The target, AP-3 complex subunit delta from Ecdysozoa (possibly a single domain of it): MLGYDISWAGFNIIEVMSSSRFTCKRIGYLAASQCFHPDSELLMLTTNMIRKDLNSQNQYDAGVALSGLSCFISPDLSRDLANDIMTLMSSTKPYLRMKAVLMMYKVFLRYPEALKPAFPKLKEN

The starting design, a minibinder of 65 residues: EEDALELFLIAIAEAIEVVEKENIDDIDEDTDGYDDETIDFLKEEFERDKRELREVAEEVKKILN

In silico complex, binder last:
């Protein structure tokens, strides 16, 4: 059984998550979900990359990011990404809307305080 | 506040209704260039997500009651 703190591989995982190829990106997010602890400092470095994927023109890259988030979501990621996820709830793509709704519900259950910065946008909608 | 959290939950419930009413059988958009294994994965994931969405819909109804 491998150790739970695999920080020596963490930067390689982040590099794979940034791949432009869908199957590589999927493997990267899967590895992150298995290797990164929610409190991991390496996971916090991924926020901007995850946001870029969530806003991708390719709905399946955005979908991989949403699925990965559901596995390693943290209070910091929730707070930082709540608005991006909320925007995806209004996406024209049913695939993304469904994943975004599921993700927002998980954030609501686990880290409802992280939704506070998103309250002004919700009121507008 | 609690009113804002209720608004989030109502928004989630409304989004679920929209997704369920669309009743999308399968994904077939933007799959050009992906191999059959990847497309099969995406379709299986979509079906699993639809089942999860129904479960969430039931949970949300209980909370709002």
């Amino acid at each position: 059984m491998l150790g739970y703190d695999i920080s020596w591989a963490g930067f390689n995982i982040i590099e794979v998550m940034s791949s432009s190829r869908f199957t590589c990106k999927r493997i990267g997010y899967l590895a992150a979900s298995q290797c990164f602890h929610p409190d991991s400092e390496l996971l916090m470095l991924t926020t901007n990359m995850i946001r870029k994927d969530l806003n991708s023109q390719n709905q399946y890259d955005a979908g991989v990011a949403l699925s990965g988030l559901s596995c390693f979501i943290s209070p910091d990621l929730s707070r930082d990404l709540a608005n991006d996820i909320m925007t995806l709830m209004s996406s024209t793509k049913p695939y993304l809307r469904m994943k975004a709704v599921l993700m927002m519900y998980k954030v609501f259950l686990r880290y409802p305080e992280a939704l506070k910065p998103a309250f002004p946008k919700l009121k507008e909608n | 506040e609690e009113d804002a959290l209720e608004l989030f939950l109502i928004a989630i419930a409304e989004a679920i209704e929209v997704v369920e009413k669309e009743n999308i059988d399968d994904i077939d958009e933007d799959t050009d260039g992906y191999d059959d294994e990847t497309i099969d994965f995406l379709k299986e994931e979509f079906e699993r997500d639809k089942r999860e969405l129904r479960e969430v819909a039931e949970e949300v109804k209980k909370i709002l009651n």

The binder lays two helices and their connecting loop across a mostly helical site. Helix 1 covers a hydrophobic stretch that includes target V101, M104, Y105, F108 and F119. The loop meets target F22, Y60 and K93, and helix 2 runs from target F22 and R26 past K99 and L102 to Y105.

All structures here are computed, and every statement about binding is a prediction from a modeled interface, not a measurement. Each round mutates the current lead, initially the starting design, and mutations are carried forward only when they are predicted to improve it.

Round 1 makes Y34V, and the binder is predicted to bind the target less readily. In the binder's loop, Y34 rests against target F22 and Y60 and hydrogen bonds to target N58. Valine keeps no steady contact, and nearby binder E29 loses its bonds to target Y60 and K93. The short, branched side chain probably lacks the reach to anchor this loop.

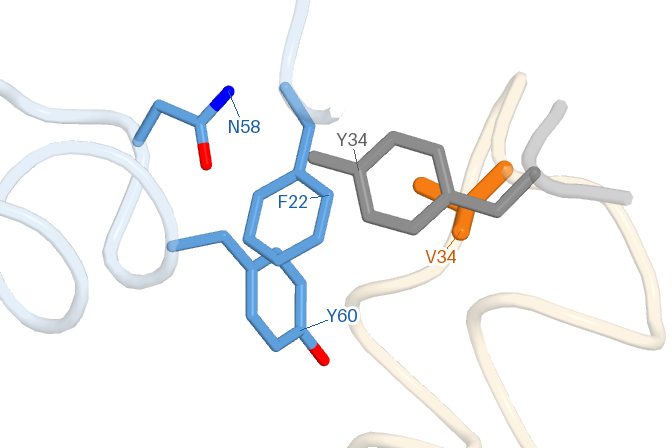
Y34V, with the old side chain in gray, the new one in orange, and target F22, N58 and Y60 in blue. Throughout, dashed lines are the polar contacts of just the one model drawn; the text goes by what most predictions agree on, which may be fewer bonds.

Round 2 combines A4L, A11I and D49N, with no appreciable effect on predicted binding. On helix 1, L4 touches target F119 as alanine does, and I11 reaches target L122. On helix 2, neutral N49 stays against target M98 and L102 but gives up the salt bridge to target K99. Either that bridge contributes little, or the larger hydrophobic residues offset its loss.

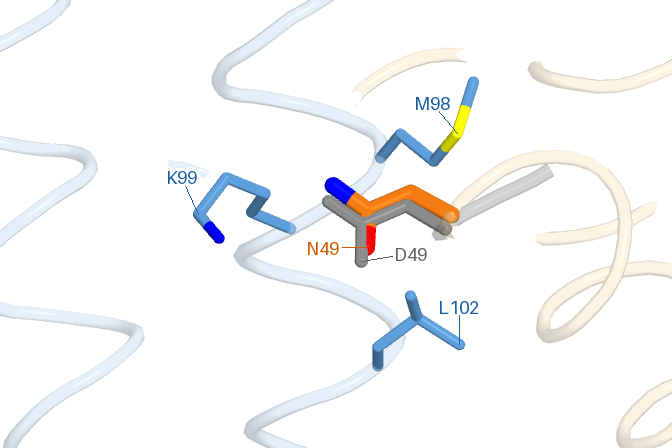
D49N beside target M98, K99 and L102.

Against the current lead, E22H in round 3 is predicted to leave binding about the same. The glutamate, at the end of helix 1, forms a salt bridge with target R97, which histidine only grazes. The ion pair appears dispensable, as is common where water competes for both charges.

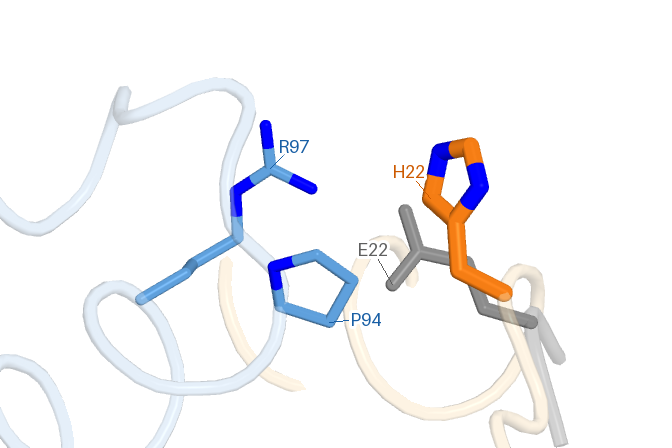
E22H with target P94 and R97.

With F41K in round 4, the binder is expected to bind much as before. The phenylalanine on helix 2 lies against target R26, whereas lysine places a positive charge near that arginine. The contacts do not explain why this costs so little, although a flexible lysine may be able to keep its charge solvated.

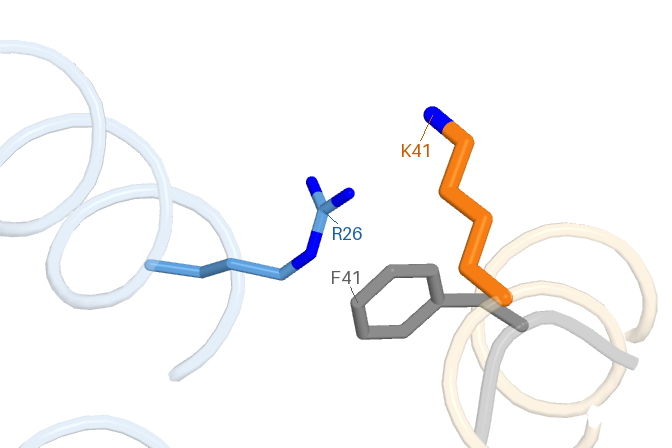
F41K next to target R26.

Round 5 brings together L7D, L42V and V60L, and the predicted effect is strongly unfavorable. Binder L7 only brushes target L122, while D7 makes a salt bridge with target K123. On helix 2, V42 keeps target Y60 and adds F22 and Y95, and L60 remains on target Y105.

These look like local gains, but binder L5, L9 and I24 lose their respective contacts with target F119, Y105 and P94. The binder may sit less well as a whole, and aspartate is also a poor helix former. No single mutation can be assigned the loss.

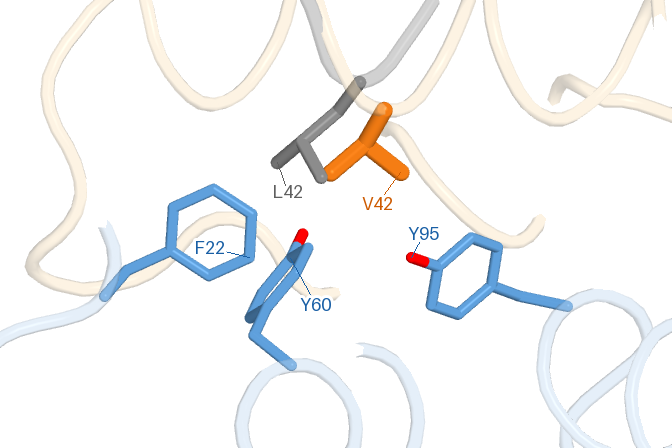
L42V among target F22, Y60 and Y95.

Relative to the current lead, F8N, D49S and E52G in round 6 are predicted to give a poorer binder. F8 on helix 1 nestles among target M86, M104, L115 and L122, whereas the small, polar asparagine touches only target F119. On helix 2, S49 trades the salt bridge with target K99 for a hydrogen bond, and both S49 and G52 fall away from target L102. Removing the ring from its hydrophobic pocket is a plausible cause, though glycine may also loosen helix 2.

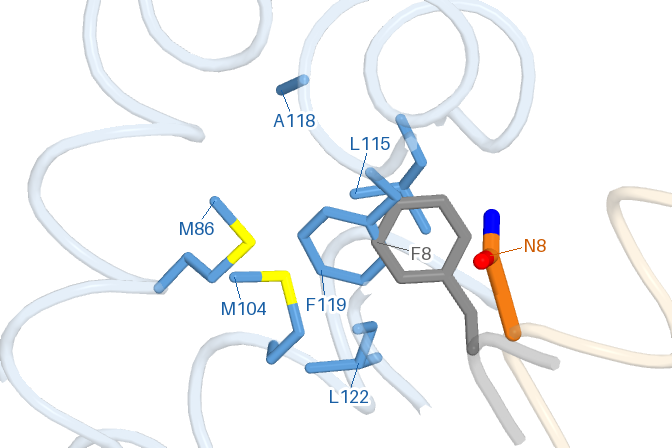
F8N with target M86, M104, L115, A118, F119 and L122.

Round 7 introduces A15S, E22A and D30N, and the modeled binder binds about as readily as before. Binder position 15 only skims the target with either side chain. A22 drops the salt bridge to target R97, and N30 in the loop loses both the hydrogen bond to target Q59 and the bridge to target K93. As in round 3, these polar links seem to add little.

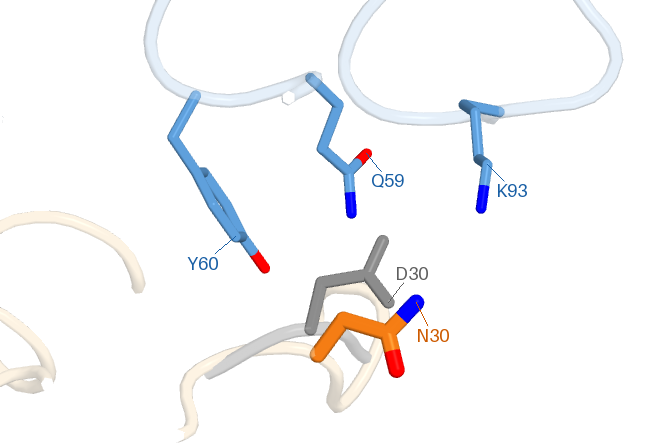
D30N near target Q59, Y60 and K93.

In round 8, L9E is computed to be unfavorable for binding. The leucine on helix 1 lies against the rings of target Y105 and F108, while glutamate finds no lasting partner. Further along the helix, I12 loses target Y105 and I16 loses target V101. A carboxylate is costly to strip of water, so it probably turns away from this aromatic surface and disturbs the neighboring packing.

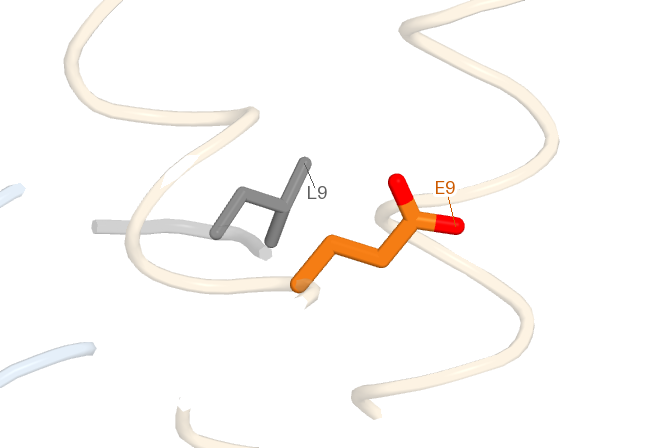
L9E, with the old binder laid onto the new pose and no target residue close enough to draw.

Against the current lead, L9Y, L42V and V60D in round 9 are predicted to make a far poorer binder. In the lead, binder L9 and V60 both touch target Y105, and binder L42 touches target Y60. The mutant cannot be placed reliably on the target, so its contacts are unknown. Extra bulk and a new charge around target Y105 could be responsible, but L42V, shared with round 5, is also a candidate.

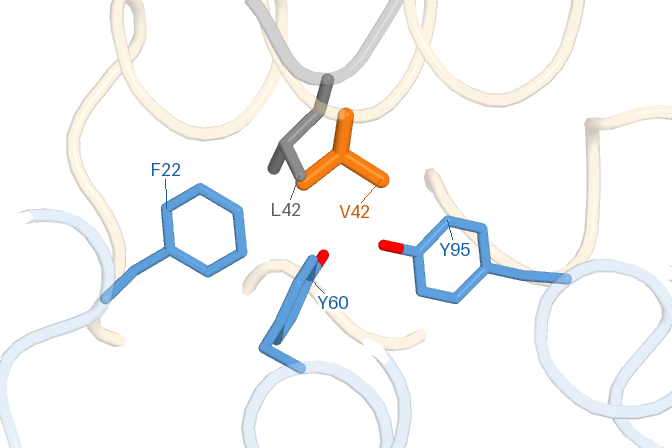
L42V shown with target F22, Y60 and Y95.

Round 10 makes A4I, Y34M and T38E, and the binder is now predicted to bind more readily. Binder I4 stays on target F119. M34 gives up the hydrogen bond to target N58 but, unlike valine, still reaches target F22 and Y60. At the start of helix 2, where threonine only touches target F22, E38 also hydrogen bonds to the side chain and backbone of target T23.

Those new bonds are an attractive explanation, although the round does not separate the mutations. All three are carried forward in the new lead.

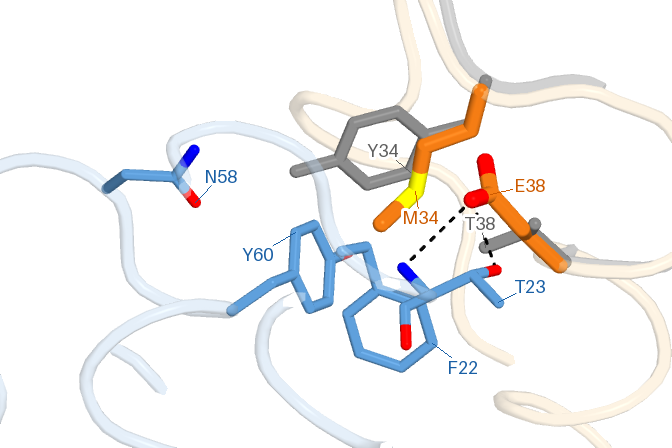
Y34M and T38E with target F22, T23, N58 and Y60.

For F41E in round 11, the predicted effect is unfavorable. In the current lead, binder F41 lies against target F22 and R26. Glutamate replaces that packing with a hydrogen bond to target T23 and a salt bridge to R26, while binder R48 ends up near the same arginine and the loop loses contacts with target Y60 and K93. Since lysine is tolerated in round 4, on the earlier lead, a stretch of nonpolar side chain may matter more here than complementary charge.

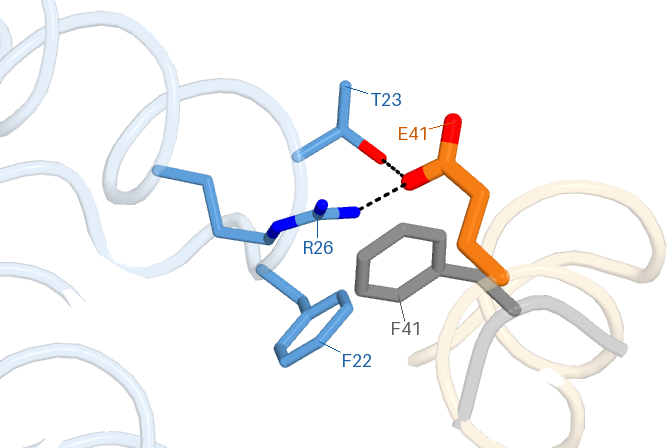
F41E beside target F22, T23 and R26.

Compared with the current lead, I12L in round 12 is predicted to leave a poorer binder. Isoleucine on helix 1 contacts target M104, Y105 and F108. Leucine misses F108, and binder L9 also slips off target Y105. The two side chains are isomers of similar hydrophobicity, so the difference probably lies in how their branching fits this surface.

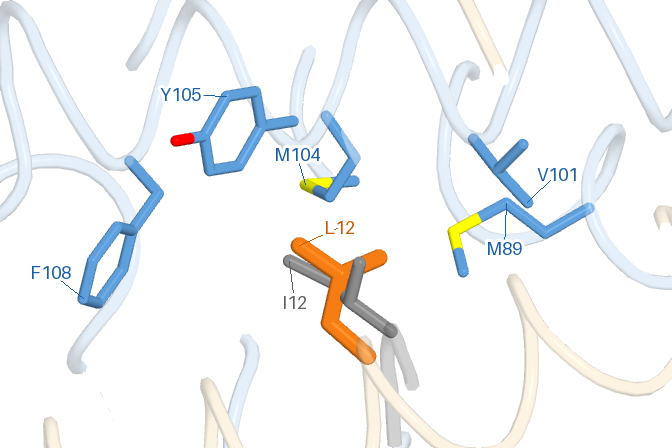
I12L among target M89, V101, M104, Y105 and F108.

With E1M in round 13, the binder is expected to bind the target more readily. The N-terminal glutamate hardly reaches target K116, whereas methionine settles on target F108, apparently extending the hydrophobic face of helix 1. Binder E2 now forms a salt bridge with target K116, though it also approaches the like charge of target E113. E1M joins the current lead.

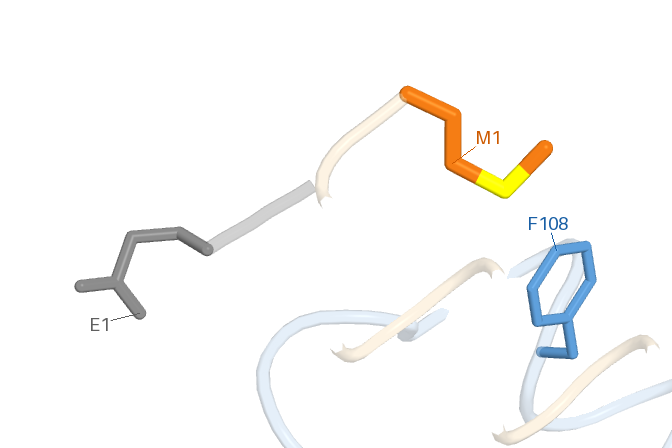
E1M and target F108, with the old binder laid onto the new pose.

Round 14 tests E58A, which has essentially no effect on predicted binding. Neither side chain at this helix 2 position makes a steady contact with the target, so the interface has little to gain or lose.

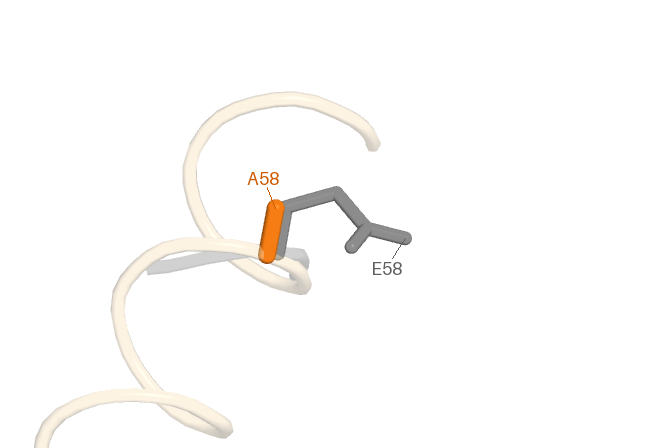
E58A, with no target residue near enough to be drawn.

Against the current lead, L7D, F8L and V19A in round 15 are predicted to give a much poorer binder. All three lie on helix 1. D7 remains beside target F119, but L8 leaves target M86, L115, A118 and L122 for M104, Y105 and F108. A19 keeps target M98 and loses R97. Contacts near the binder's N terminus also rearrange, suggesting that the helix shifts when it loses this much hydrophobic bulk.

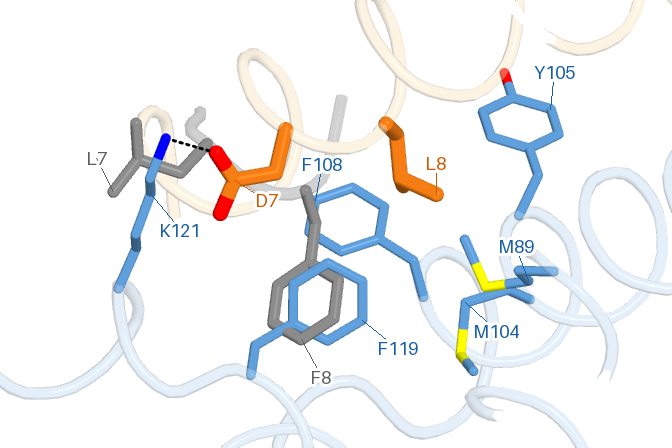
F8L and L7D with target M89, M104, Y105, F108, F119 and K121, the old binder laid onto the new pose.

Round 16 makes L7M, and the binder is predicted to bind as before. Leucine and methionine both rest on target F119. Unlike aspartate, methionine preserves the nonpolar character and helical preference of the position, which may be why the exchange is tolerated.

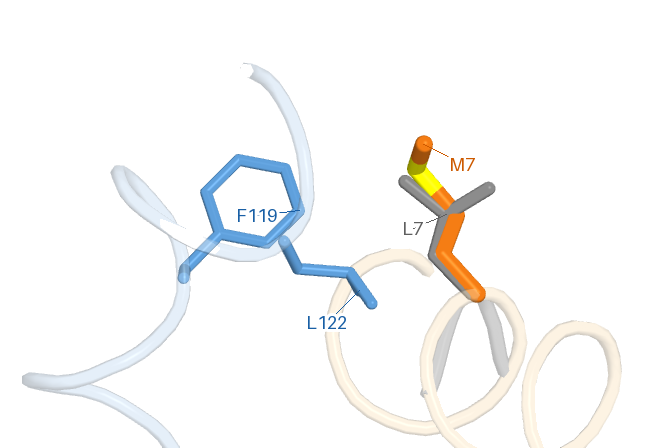
L7M beside target F119 and L122.

In round 17, M34L, F46W and E52I together have little effect on computed binding. L34 in the loop holds target F22 and Y60, as methionine does. On helix 2, W46 keeps target M98 while exchanging Y95 for P94, and I52 takes over glutamate's contact with target L102. Packing seems to be redistributed without net gain.

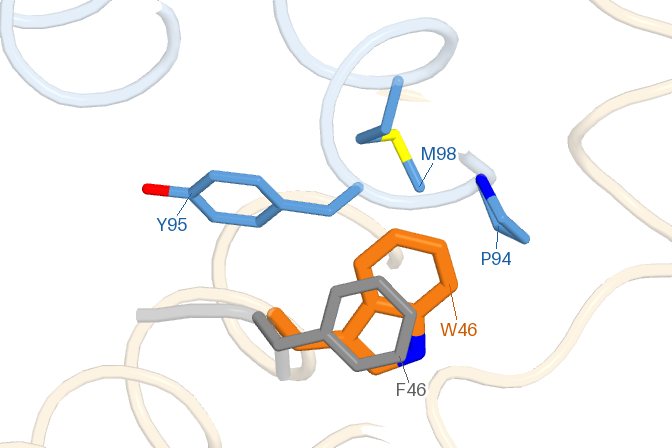
F46W with target P94, Y95 and M98.

Relative to the current lead, F8L, E22L and E44R in round 18 are predicted to weaken binding. Binder L8 keeps target L115 and F119 and picks up F108, but no longer reaches M86, A118 or L122. Binder L22 loses the bridge to target R97, and position 44 has no steady contact before or after. Because other replacements of E22 are tolerated, F8L is the likeliest cause, though it is not tested alone.

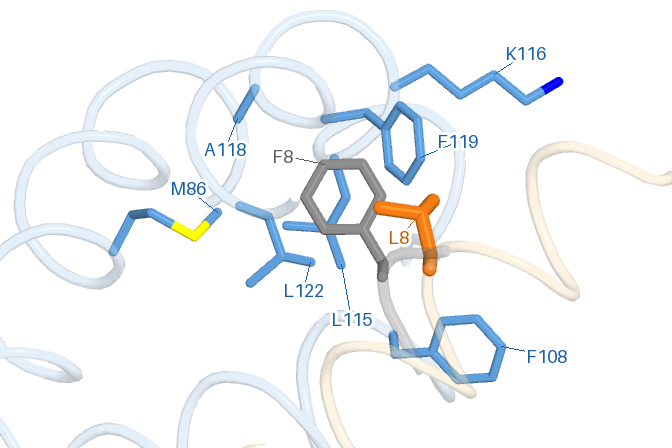
F8L among target M86, F108, L115, K116, A118, F119 and L122.

With E38D in round 19, the binder is expected to bind about as well as before. The shorter acid loses the bond to the backbone of target T23 and a salt bridge that E38 makes with target R21 in the current lead. It keeps the hydrogen bond to the T23 side chain and pairs with target R26 instead. With two arginines nearby, this patch seems to accept either acid.

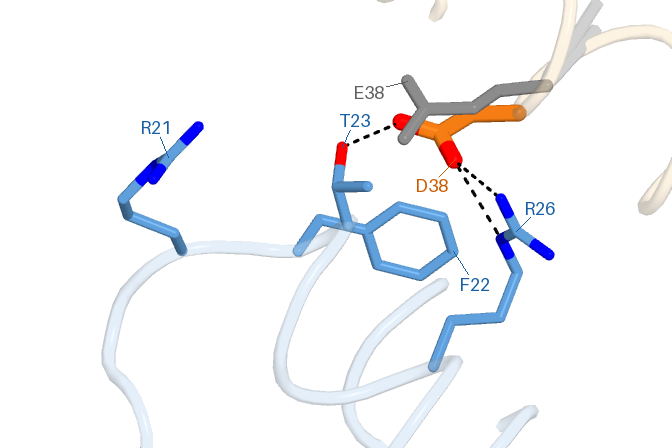
E38D with target R21, F22, T23 and R26.

The best design overall is the lead from round 13, which carries E1M, A4I, Y34M and T38E. It is predicted to bind far better than the starting design, and its interface is modeled with confidence.

Its sequence: MEDILELFLIAIAEAIEVVEKENIDDIDEDTDGMDDEEIDFLKEEFERDKRELREVAEEVKKILN

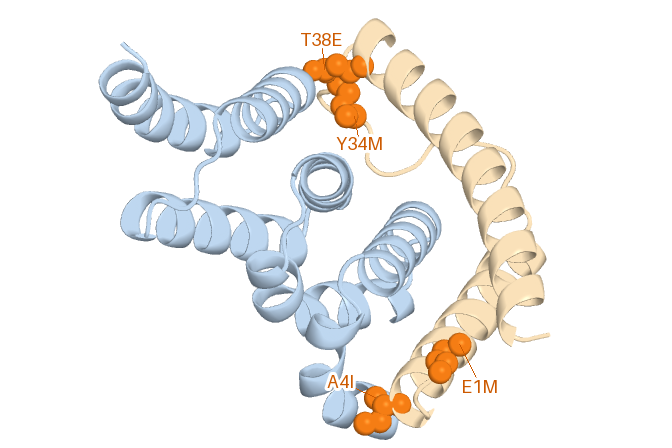
The final complex, with the target in pale blue, the binder in pale orange, and side chains that differ from the start as orange spheres.

Against this target, the predictions favor a closely fitted hydrophobic face on helix 1. Single mutations support methionine at binder position 1 against target F108, leucine at 9 against target Y105 and F108, and isoleucine at 12 against target M104 and Y105. Combined mutations point to phenylalanine at 8, reaching toward target M86 and L122, and are consistent with nonpolar residues at 4 and 7 beside target F119.

Around target F22 and Y60, the favored binder has a side chain at 34 long enough to touch both rings, as tyrosine, methionine and leucine do. The best design also has an acid at 38 bonding to target T23, where glutamate and aspartate fare alike, and it retains F41, L42 and V60 on helix 2. The salt bridges from binder positions 22, 30 and 49 appear more negotiable.

The predictions disfavor glutamate at binder positions 9 and 41, leucine at 12 and valine at 34. Smaller residues at 8, aspartate at 7, valine at 42 and replacements of V60 also warrant caution, although they appear only in combinations. Overall, the models favor preserving the shape and reach of nonpolar side chains over trading them for new charge pairs.